A Nanobody on an Immunity Protein 35 Domain: Recognition by a Helix Face and a Strand

The surface that the binder covers is a mixed one. One helix offers an aromatic side chain, several aliphatic ones and some charged ones. Beside it runs the edge of a strand, where greasy and charged residues alternate, and short loops close the border. The target is an Immunity protein 35 domain-containing protein from Pseudomonadota, and the binder is a nanobody, a single antibody domain that reaches its target mainly through three loops, CDR1, CDR2 and CDR3. All structures and binding effects described here are computed from models, and none has been tested at the bench.

Target sequence: MLTYNQALKLAETWCHVLCGDGVEIVINKVIKKPYGWIFFYQNSTFLTSDDYQHALIGNAPIIIDRINGEIRVTGTSKSLSEYLTDYEATIPKARLDLSLPNEP

Starting nanobody sequence: QVQLQESGGGLVQAGGSLRLSCAASGRTFSTYAFGWFRQAPGTEREFVAAIRRSRGNTYYADSVKGRFTISIDKAKNTVYLQMNSLKPEDTAVYYCAAFVEVGPGAFRVYWGQGTQVTVSS

Predicted structure:
């Protein structure tokens, strides 16, 4: 199983592949689930300056699976809650009953 | 599944050059992107470069911009990292990674075994 630090590095890696330089994980918005983590990302300059001209709009959070590190991209056509409901319907019940990951 | 095999590492003097290769095999047609990462002893693995397979967009860590070039030969399913103007701080094990689409919106990362690069001062 992945640790939080391993999952964070994977999420940062994905952001580089998807967006390149200048995009960071929003560390204070990580959501913990029995199956892993939901990571949000944003433009680095916006995160340090609150300058909305640099803010990413329409960026969808990613889900990282605790067991296998699979990266699931969500979208913007419906709410995050609806995306999570759809994703969780594909997860075996035993995994939904796991305790939350320890850190952060 | 994708299997990755790196090669081309070795010992080189500062200011020198090396080219790393990463041969991909298996279900490579669904690979979204390839990346190079590196890890020095006692540190965490860090991003070096990435290339999107279909569009060819490239991304580089600030520490290697202008010195390193990532490229792909789609016919050979091989990713390259050309490393020029090498510095002692580039010393690390270099890992190839493949970001493979395993379903709609679902990606899995496959890692190679790593190849050692040592830059002597």
């Amino acid at each position: 199983m992945l640790t939080y630090n391993q999952a964070l590095k994977l999420a940062e890696t994905w952001c580089h592949v998807l967006c390149g330089d200048g995009v960071e994980i929003v560390i204070n918005k990580v959501i913990k689930k029995p199956y892993g983590w939901i990571f949000f990302y944003q433009n680095s300059t916006f995160l340090t300056s609150d300058d909305y001209q640099h803010a990413l709009i329409g960026n969808a959070p990613i889900i990282i699976d605790r067991i296998n590190g699979e990266i699931r991209v969500t979208g913007t056509s419906k709410s995050l809650s609806e995306y999570l409901t759809d994703y969780e319907a594909t997860i075996p019940k035993a995994r939904l009953d796991l305790s939350l990951p320890n850190e952060p | 599944q994708v299997q990755l095999q790196e090669s081309g590492g070795g010992l080189v003097q500062a200011g020198g050059s090396l080219r790393l290769s990463c041969a991909a095999s298996g279900r490579t047609f669904s690979t979204y992107a390839f990346g190079w990462f590196r890890q020095a002893p006692g540190t965490e693995r860090e991003f070096v470069a990435a290339i999107r397979r279909s569009r060819g967009n490239t991304y580089y860590a600030d520490s290697v911009k202008g010195r390193f070039t990532i490229s792909i030969d789609k016919a050979k399913n091989t990713v390259y990292l050309q490393m020029n103007s090498l510095k002692p701080e580039d010393t690390a094990v270099y890992y190839c990674a493949a970001f493979v689409e395993v379903g709609p919106g679902a990606f899995r990362v496959y890692w190679g075994q790593g190849t050692q690069v040592t830059v002597s001062s």

Residues are numbered sequentially along each chain. On the target, the helix contributes Lys9, Leu10, Thr13, Trp14, His16, Val17 and Leu18, and the strand contributes Glu70, Ile71, Arg72 and Val73. In the starting model, the binder's CDR3 spans both. Its Phe99 lies against Thr13, Trp14 and Val17, its Phe107 sits between Trp14 and Val73, and its Arg108 forms a salt bridge with Glu70. Backbone hydrogen bonds join binder Gly105 to target Val73 and binder Phe107 to target Ile71. Tyr32 of CDR1 touches Trp14 and Val17, while CDR2 and nearby framework residues cover the far end of the helix. Each candidate below is compared with the best design so far, which at first is this starting nanobody.

1. The first candidate carries p.Phe99Asn/p.Ala106Gln, both in CDR3. Phe99 rests on the target's Thr13, Trp14 and Val17, and Ala106 on Glu70 and Arg72. The candidate is predicted to bind much worse, and the best design so far is unchanged. The model no longer settles on a reliable placement, so there are no new contacts to read. Putting a polar side chain where an aromatic one met Trp14 and Val17 is a likely cause, though the two mutations are not separated.

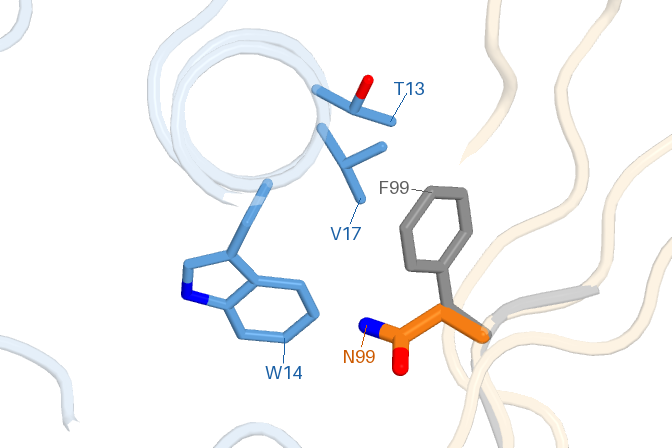
Binder mutation p.Phe99Asn laid onto the earlier design's pose, with the old side chain in gray, the new one in orange, and target residues Thr13, Trp14 and Val17 in blue. Dashes in these pictures mark polar contacts in a single prediction; the description keeps to bonds found in a majority of the models.

2. Next comes p.Phe107Pro, again in CDR3. Phe107 touches Trp14 and Val73 of the target and shares a backbone hydrogen bond with Ile71. Predicted binding is much weaker, and the mutation is not kept. The binder's position on the target becomes uncertain in the model. Proline brings no aromatic ring to set against Trp14, which probably accounts for part of the loss.

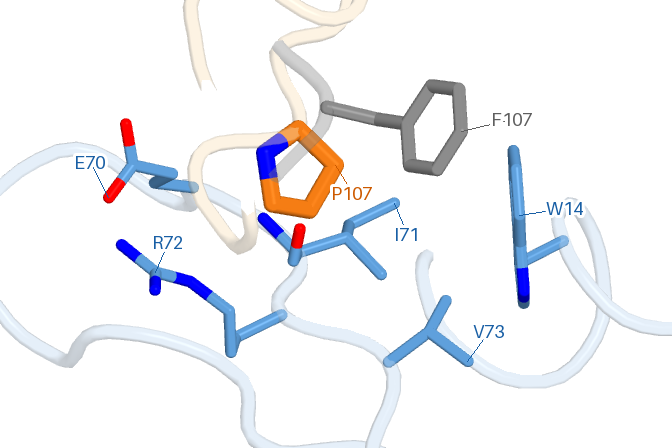
Binder mutation p.Phe107Pro laid onto the earlier design's pose, with target residues Trp14, Glu70, Ile71, Arg72 and Val73.

3. This candidate combines p.Phe107Tyr/p.Arg108Lys. Phe107 has the contacts just described, and Arg108 forms a salt bridge with the target's Glu70. Predicted binding is about equal, so the starting nanobody stays the best design so far. Tyr107 keeps the old contacts and adds Leu18 and Ile71, while Lys108 keeps the salt bridge. The binder also shifts: Tyr32 reaches Leu18, Ala33 reaches Val17 and Glu44 hydrogen-bonds to Thr3, but Phe37 leaves Thr13, Phe47 leaves His16 and Glu44 loses its salt bridge with Lys9. Both new side chains preserve the main character of the old ones, aromatic at 107 and positive at 108, which may be why little changes.

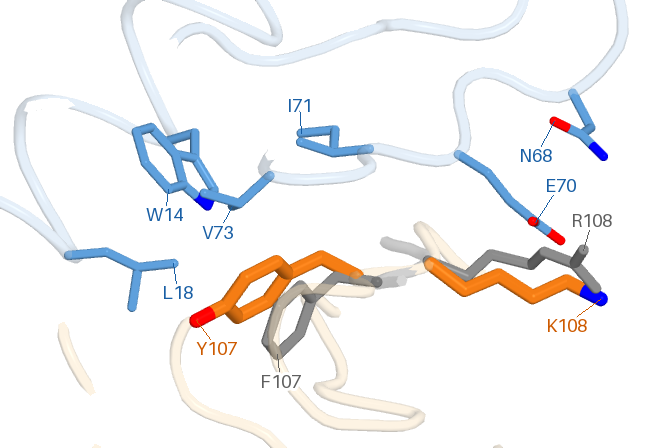
Binder mutations p.Phe107Tyr/p.Arg108Lys, with target residues Trp14, Leu18, Asn68, Glu70, Ile71 and Val73.

4. Here p.Phe99Lys stands alone, replacing the CDR3 phenylalanine that lies against Thr13, Trp14 and Val17. The candidate is a much poorer predicted binder and is set aside. No dependable pose emerges. A charged side chain is probably a bad match for the greasy parts of Trp14 and Val17.

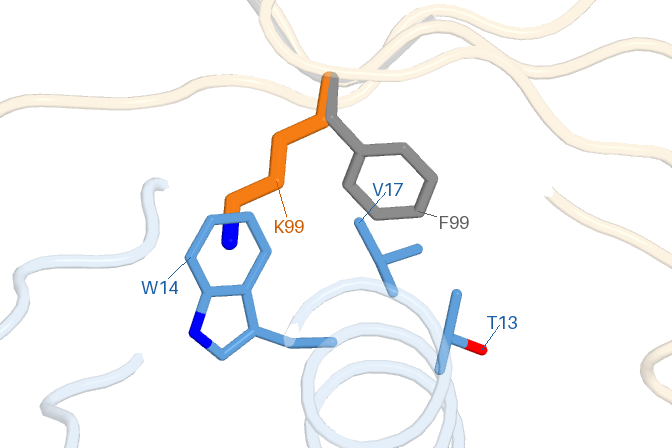
Binder mutation p.Phe99Lys laid onto the earlier design's pose, with target residues Thr13, Trp14 and Val17.

5. The next mutation, p.Arg52Tyr, is in CDR2, where the side chain of Arg52 hydrogen-bonds to the backbone of the target's Leu18. It is predicted to impair binding, so Arg52 stays. Yet Tyr52 hydrogen-bonds to the backbone of both Val17 and Leu18 and lies against both residues. Elsewhere, the salt bridge between binder Glu44 and target Lys9 disappears. The contacts at the mutated site improve on paper, so they do not explain the result.

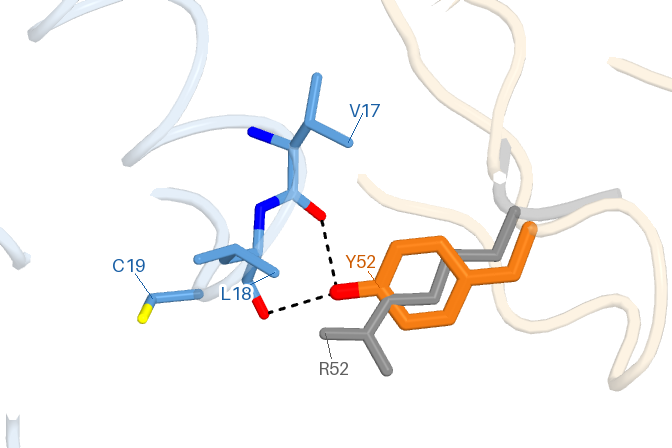
Binder mutation p.Arg52Tyr, with target residues Val17, Leu18 and Cys19.

6. Two neighbors in CDR3 change together in p.Ala106Ile/p.Phe107Tyr. Ala106 touches Glu70 and Arg72, and Phe107 touches Trp14 and Val73 while sharing its backbone hydrogen bond with Ile71. This candidate is predicted to bind better and becomes the best design so far. Ile106 still covers Glu70 and Arg72, now with a larger side chain, and Tyr107 adds Leu18 and Ile71 to its contacts. The pose shifts, bringing Tyr32 onto Leu18, Ala33 onto Val17 and a hydrogen bond from Tyr59 to the backbone of His16. Contacts from Glu44 to Lys9, Phe47 to His16 and Ala50 to Val17 are lost. The fuller cover from two larger side chains is a plausible reason, but the credit belongs to the pair.

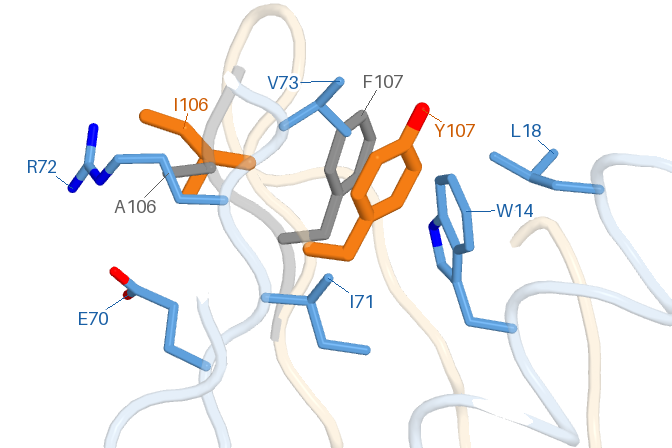
Binder mutations p.Ala106Ile/p.Phe107Tyr, with target residues Trp14, Leu18, Glu70, Ile71, Arg72 and Val73.

7. Building on that design, p.Gly105Lys/p.Tyr107Met alters both CDR3 residues that pair with the target strand. Gly105 makes a backbone hydrogen bond with Val73. Tyr107 makes one with Ile71 and also covers Trp14, Leu18, Ile71 and Val73. Predicted binding is much weaker, and neither mutation is carried forward. Both backbone bonds survive, and Lys105 now lies against Val73, but Met107 touches only Ile71. Phe99 gains Ile71, while Ile106 loses Glu70. Losing the aromatic ring at 107 may matter, though the share due to Lys105 is unknown.

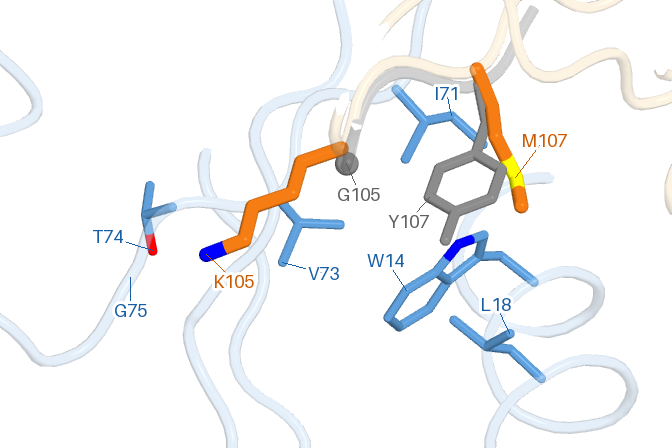
Binder mutations p.Gly105Lys/p.Tyr107Met, with target residues Trp14, Leu18, Ile71, Val73, Thr74 and Gly75.

8. The mutation p.Arg52Ser returns to CDR2. In the best design so far, the Arg52 side chain hydrogen-bonds to the backbone of the target's Val17. The candidate is predicted to improve binding and takes over as the best design so far. Ser52 itself only grazes Val17. Instead, the side chain of Arg55 now hydrogen-bonds to the backbone of Val17 and Leu18, and Phe47 settles against Lys9, while Tyr59 gives up its bond to the His16 backbone and its contact with Val17. The small serine may simply leave room for Arg55 to take over the role.

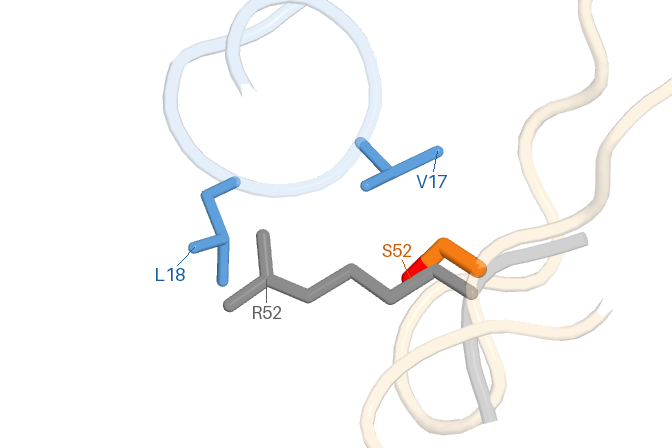
Binder mutation p.Arg52Ser, with target residues Val17 and Leu18.

9. In CDR1, p.Thr31Ile changes a residue that has no lasting contact with the target. Even so, the candidate is predicted to bind worse, and Thr31 is retained. Ile31 makes no lasting contact either, so the interface offers no explanation.

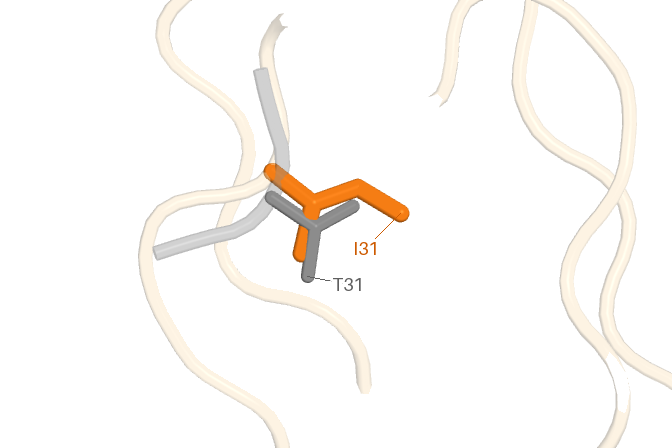
Binder mutation p.Thr31Ile, with no target residue close enough to be drawn.

10. Also in CDR1, p.Phe34Met replaces another residue without a steady partner on the target. Predicted binding is essentially unchanged, and the best design so far keeps Phe34. Met34 stays out of contact as well, though Tyr59 now touches Thr13. One greasy side chain has replaced another away from the target, which fits the small effect.

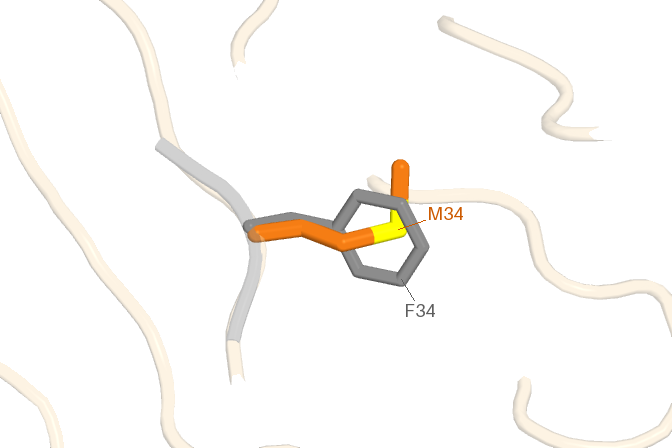
Binder mutation p.Phe34Met, with no target residue close enough to be drawn.

11. Methionine appears again at 107 in p.Tyr107Met/p.Val109Ile. Tyr107 covers Trp14, Leu18, Ile71 and Val73 and shares a backbone hydrogen bond with Ile71, whereas Val109, near the end of CDR3, makes only slight contact with Leu10. The candidate is a much poorer predicted binder and is dropped. Met107 keeps the backbone bond and Trp14 but loses its other side-chain contacts. Ile109 and Phe37 both reach Leu10, and Tyr32 leaves Trp14. The missing aromatic ring at 107 is again a reasonable suspect, although the pair leaves some doubt.

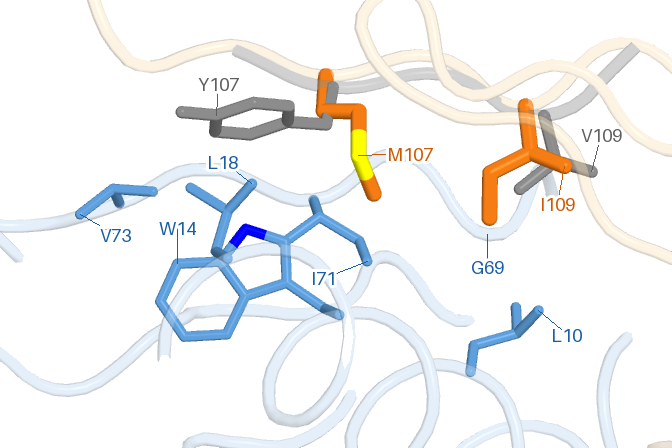
Binder mutations p.Tyr107Met/p.Val109Ile, with target residues Leu10, Trp14, Leu18, Gly69, Ile71 and Val73.

12. With p.Arg55Ile, the CDR2 arginine whose side chain hydrogen-bonds to the backbone of Val17 and Leu18 is replaced. The candidate is predicted to bind about as well as the best design so far, which stays in place. Ile55 has no steady contact with the target, so both bonds are gone, and Tyr59 picks up Thr13. The prediction seems to place little net weight on those hydrogen bonds.

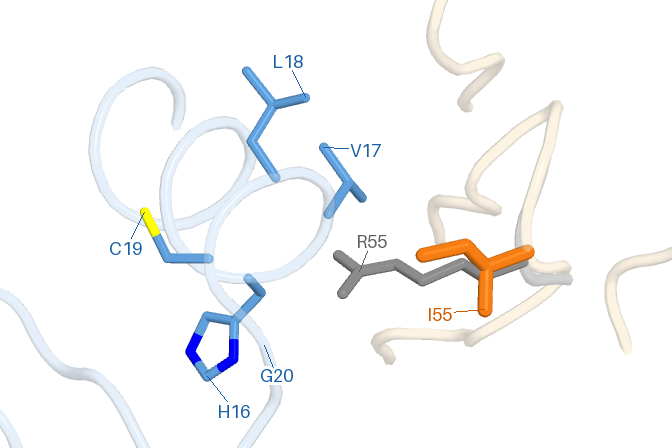
Binder mutation p.Arg55Ile, with target residues His16, Val17, Leu18, Cys19 and Gly20.

13. The CDR3 mutation p.Ile106Thr tests the side chain that lies against Glu70 and Arg72. Predicted binding shows no real change, and Ile106 remains. Thr106 still touches Glu70 and hydrogen-bonds to Arg72. A polar contact may be making up for the greasy surface that is lost.

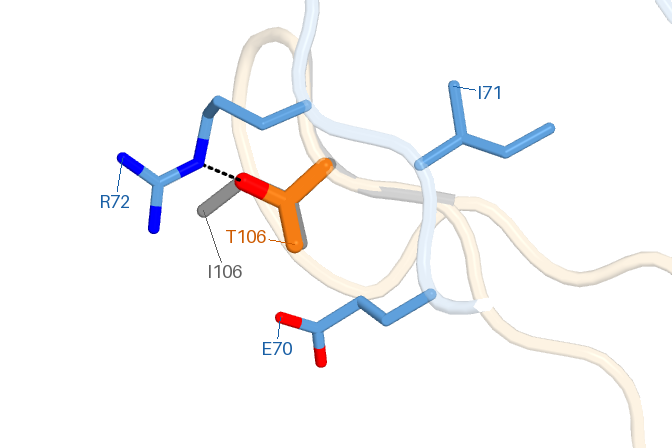
Binder mutation p.Ile106Thr, with target residues Glu70, Ile71 and Arg72.

14. In p.Phe99Ala, the CDR3 phenylalanine is cut back to a methyl group. In the best design so far, Phe99 lies against Leu10 and Thr13. The candidate is predicted to bind much worse, and Phe99 is kept. The modeled complex loses its definite arrangement. Alanine is probably too small to fill the space that the ring occupied.

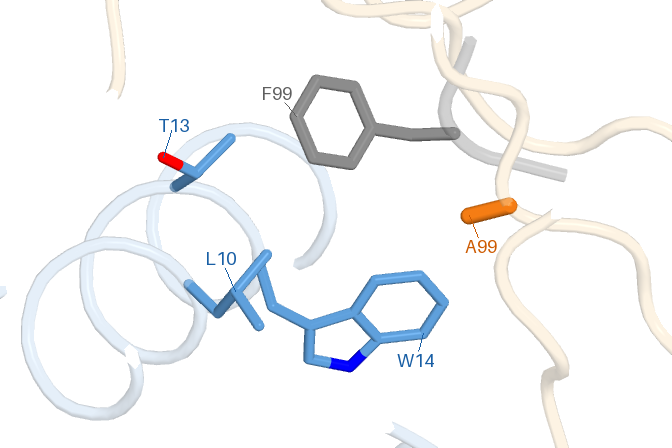
Binder mutation p.Phe99Ala, with target residues Leu10, Thr13 and Trp14.

15. The mutation p.Ser52Met puts a long, greasy side chain in CDR2 where Ser52 just brushes Val17. Predicted binding is much weaker, so serine stays. Met52 gains nothing on Val17. Around it, Tyr59 moves onto Asp21, while Tyr32 loses Trp14, Glu44 loses its packing against Thr3 and Phe47 loses Lys9. The extra bulk may disturb these neighbors.

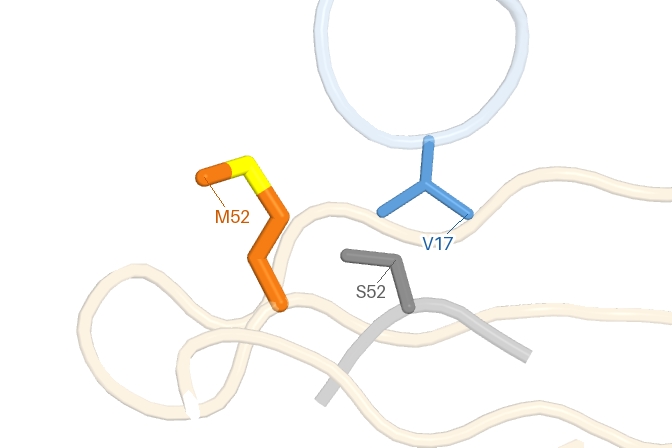
Binder mutation p.Ser52Met, with target residue Val17.

16. The pair p.Phe99Ser/p.Tyr107Phe changes two CDR3 aromatics, restoring the original phenylalanine at 107. Phe99 touches Leu10 and Thr13. Tyr107 covers Trp14, Leu18, Ile71 and Val73 and has its backbone bond with Ile71. The candidate is a much poorer predicted binder and is not adopted. No trustworthy pose remains. Serine is small and polar where a ring was needed, which is the likelier problem, but the effect of Phe107 is not isolated.

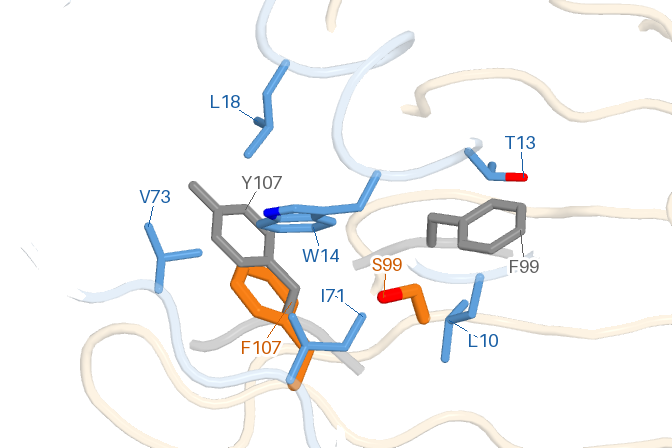
Binder mutations p.Phe99Ser/p.Tyr107Phe, with target residues Leu10, Thr13, Trp14, Leu18, Ile71 and Val73.

17. Two strand-facing residues of CDR3 change in p.Gly105Ile/p.Arg108Asn. Gly105 shares a backbone hydrogen bond with Val73, and Arg108 forms the salt bridge with Glu70. The pair is predicted to impair binding severely, and the best design so far stands. The model cannot place this candidate with any confidence. Asparagine has no positive charge to offer Glu70, a probable contributor, but bulk at 105 may count too.

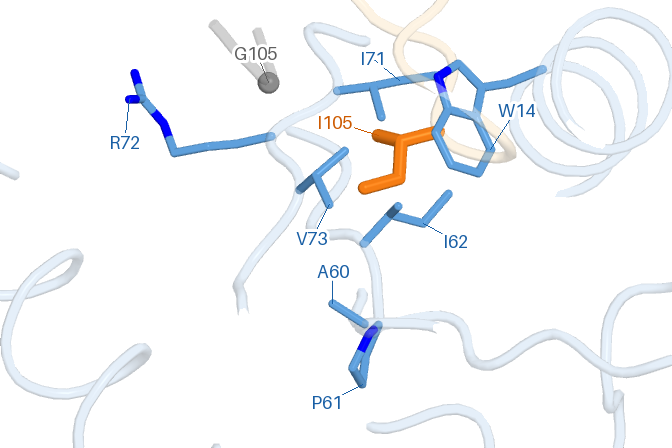
Binder mutation p.Gly105Ile laid onto the earlier design's pose, with target residues Trp14, Ala60, Pro61, Ile62, Ile71, Arg72 and Val73.

18. The mutations p.Tyr32Leu/p.Tyr59Ser remove two tyrosines at once. Tyr32 in CDR1 touches Trp14, Val17 and Leu18, and Tyr59 in CDR2 touches His16. Predicted binding is much weaker, and both tyrosines are retained. Leu32 keeps only Leu18, while Ser59 still meets His16. The loss of aromatic cover over Trp14 may be important, though the pair does not show which change costs more.

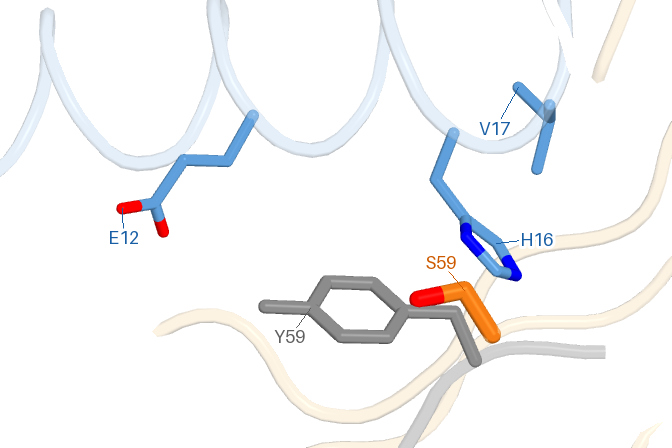
Binder mutation p.Tyr59Ser, with target residues Glu12, His16 and Val17.

19. Finally, p.Ala33Val enlarges a CDR1 residue that lies against Val17. The candidate is predicted to bind worse, so Ala33 is kept. Val33 still touches Val17. Phe47 gains Thr13, Asn57 hydrogen-bonds to the backbone of Val17 and Tyr59 hydrogen-bonds to His16, but Tyr32 loses Trp14 and Val17, and Glu44 loses its packing against Thr3. The added size may be pushing Tyr32 out of place.

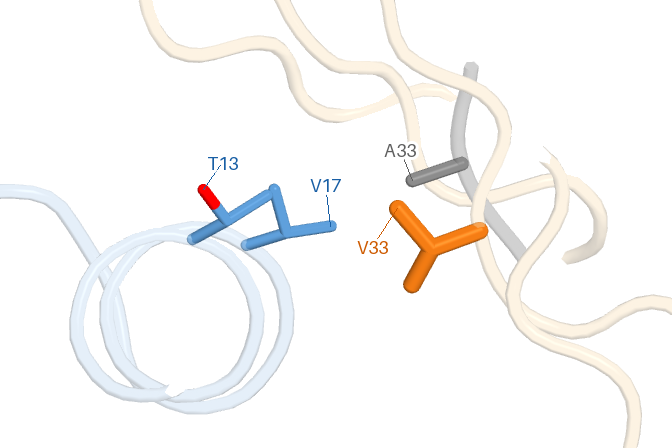
Binder mutation p.Ala33Val, with target residues Thr13 and Val17.

The overall best is therefore the candidate from paragraph 8, which differs from the starting nanobody by p.Arg52Ser/p.Ala106Ile/p.Phe107Tyr. It is predicted to bind much better than the start, and its modeled interface is confident.

Final nanobody sequence: QVQLQESGGGLVQAGGSLRLSCAASGRTFSTYAFGWFRQAPGTEREFVAAISRSRGNTYYADSVKGRFTISIDKAKNTVYLQMNSLKPEDTAVYYCAAFVEVGPGIYRVYWGQGTQVTVSS

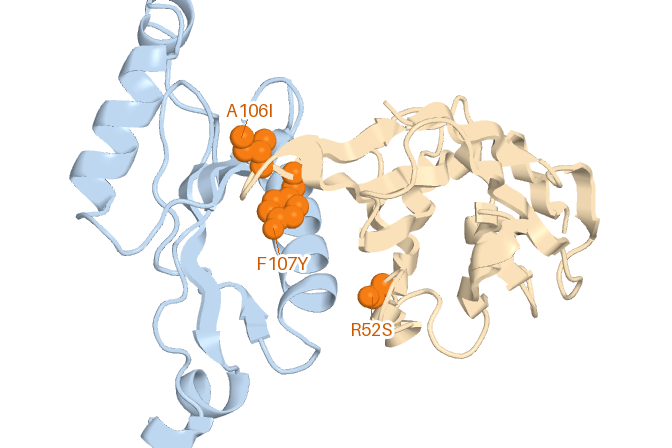
The whole final complex, with the target in pale blue, the binder in pale orange, and the side chains that differ from the start as orange spheres.

What this target wants, as far as the predictions show, is a CDR3 that joins the helix to the strand. At binder position 99, beside Leu10, Thr13 and Trp14, they favor phenylalanine: lysine and alanine each fail alone, and asparagine and serine fail within pairs. At 107, over Trp14, Leu18, Ile71 and Val73, they favor an aromatic side chain, with tyrosine part of the best design. Proline fails alone there, and methionine fails in two different pairs.

Position 106, facing Glu70 and Arg72, accepts isoleucine or threonine about equally. Position 108 suits a positive charge opposite Glu70, and lysine appears to serve as well as arginine. Glycine at 105 is the safer choice for the backbone bond with Val73, since both replacements coincide with large predicted losses, though always alongside another mutation.

Around the helix, the predictions favor small side chains at 33 and 52. Valine at 33 is worse, and at 52 serine does better than arginine, while tyrosine and methionine each lose ground to the design they are made from. Tyr32 and Tyr59 are best kept together until each is tested alone. Positions 34 and 55 look tolerant, and Thr31 is better left alone for reasons the contacts do not reveal. Above all, the predictions advise against polar, charged or shrunken side chains at 99, the loss of the ring at 107, and added bulk where CDR1 and CDR2 meet Val17.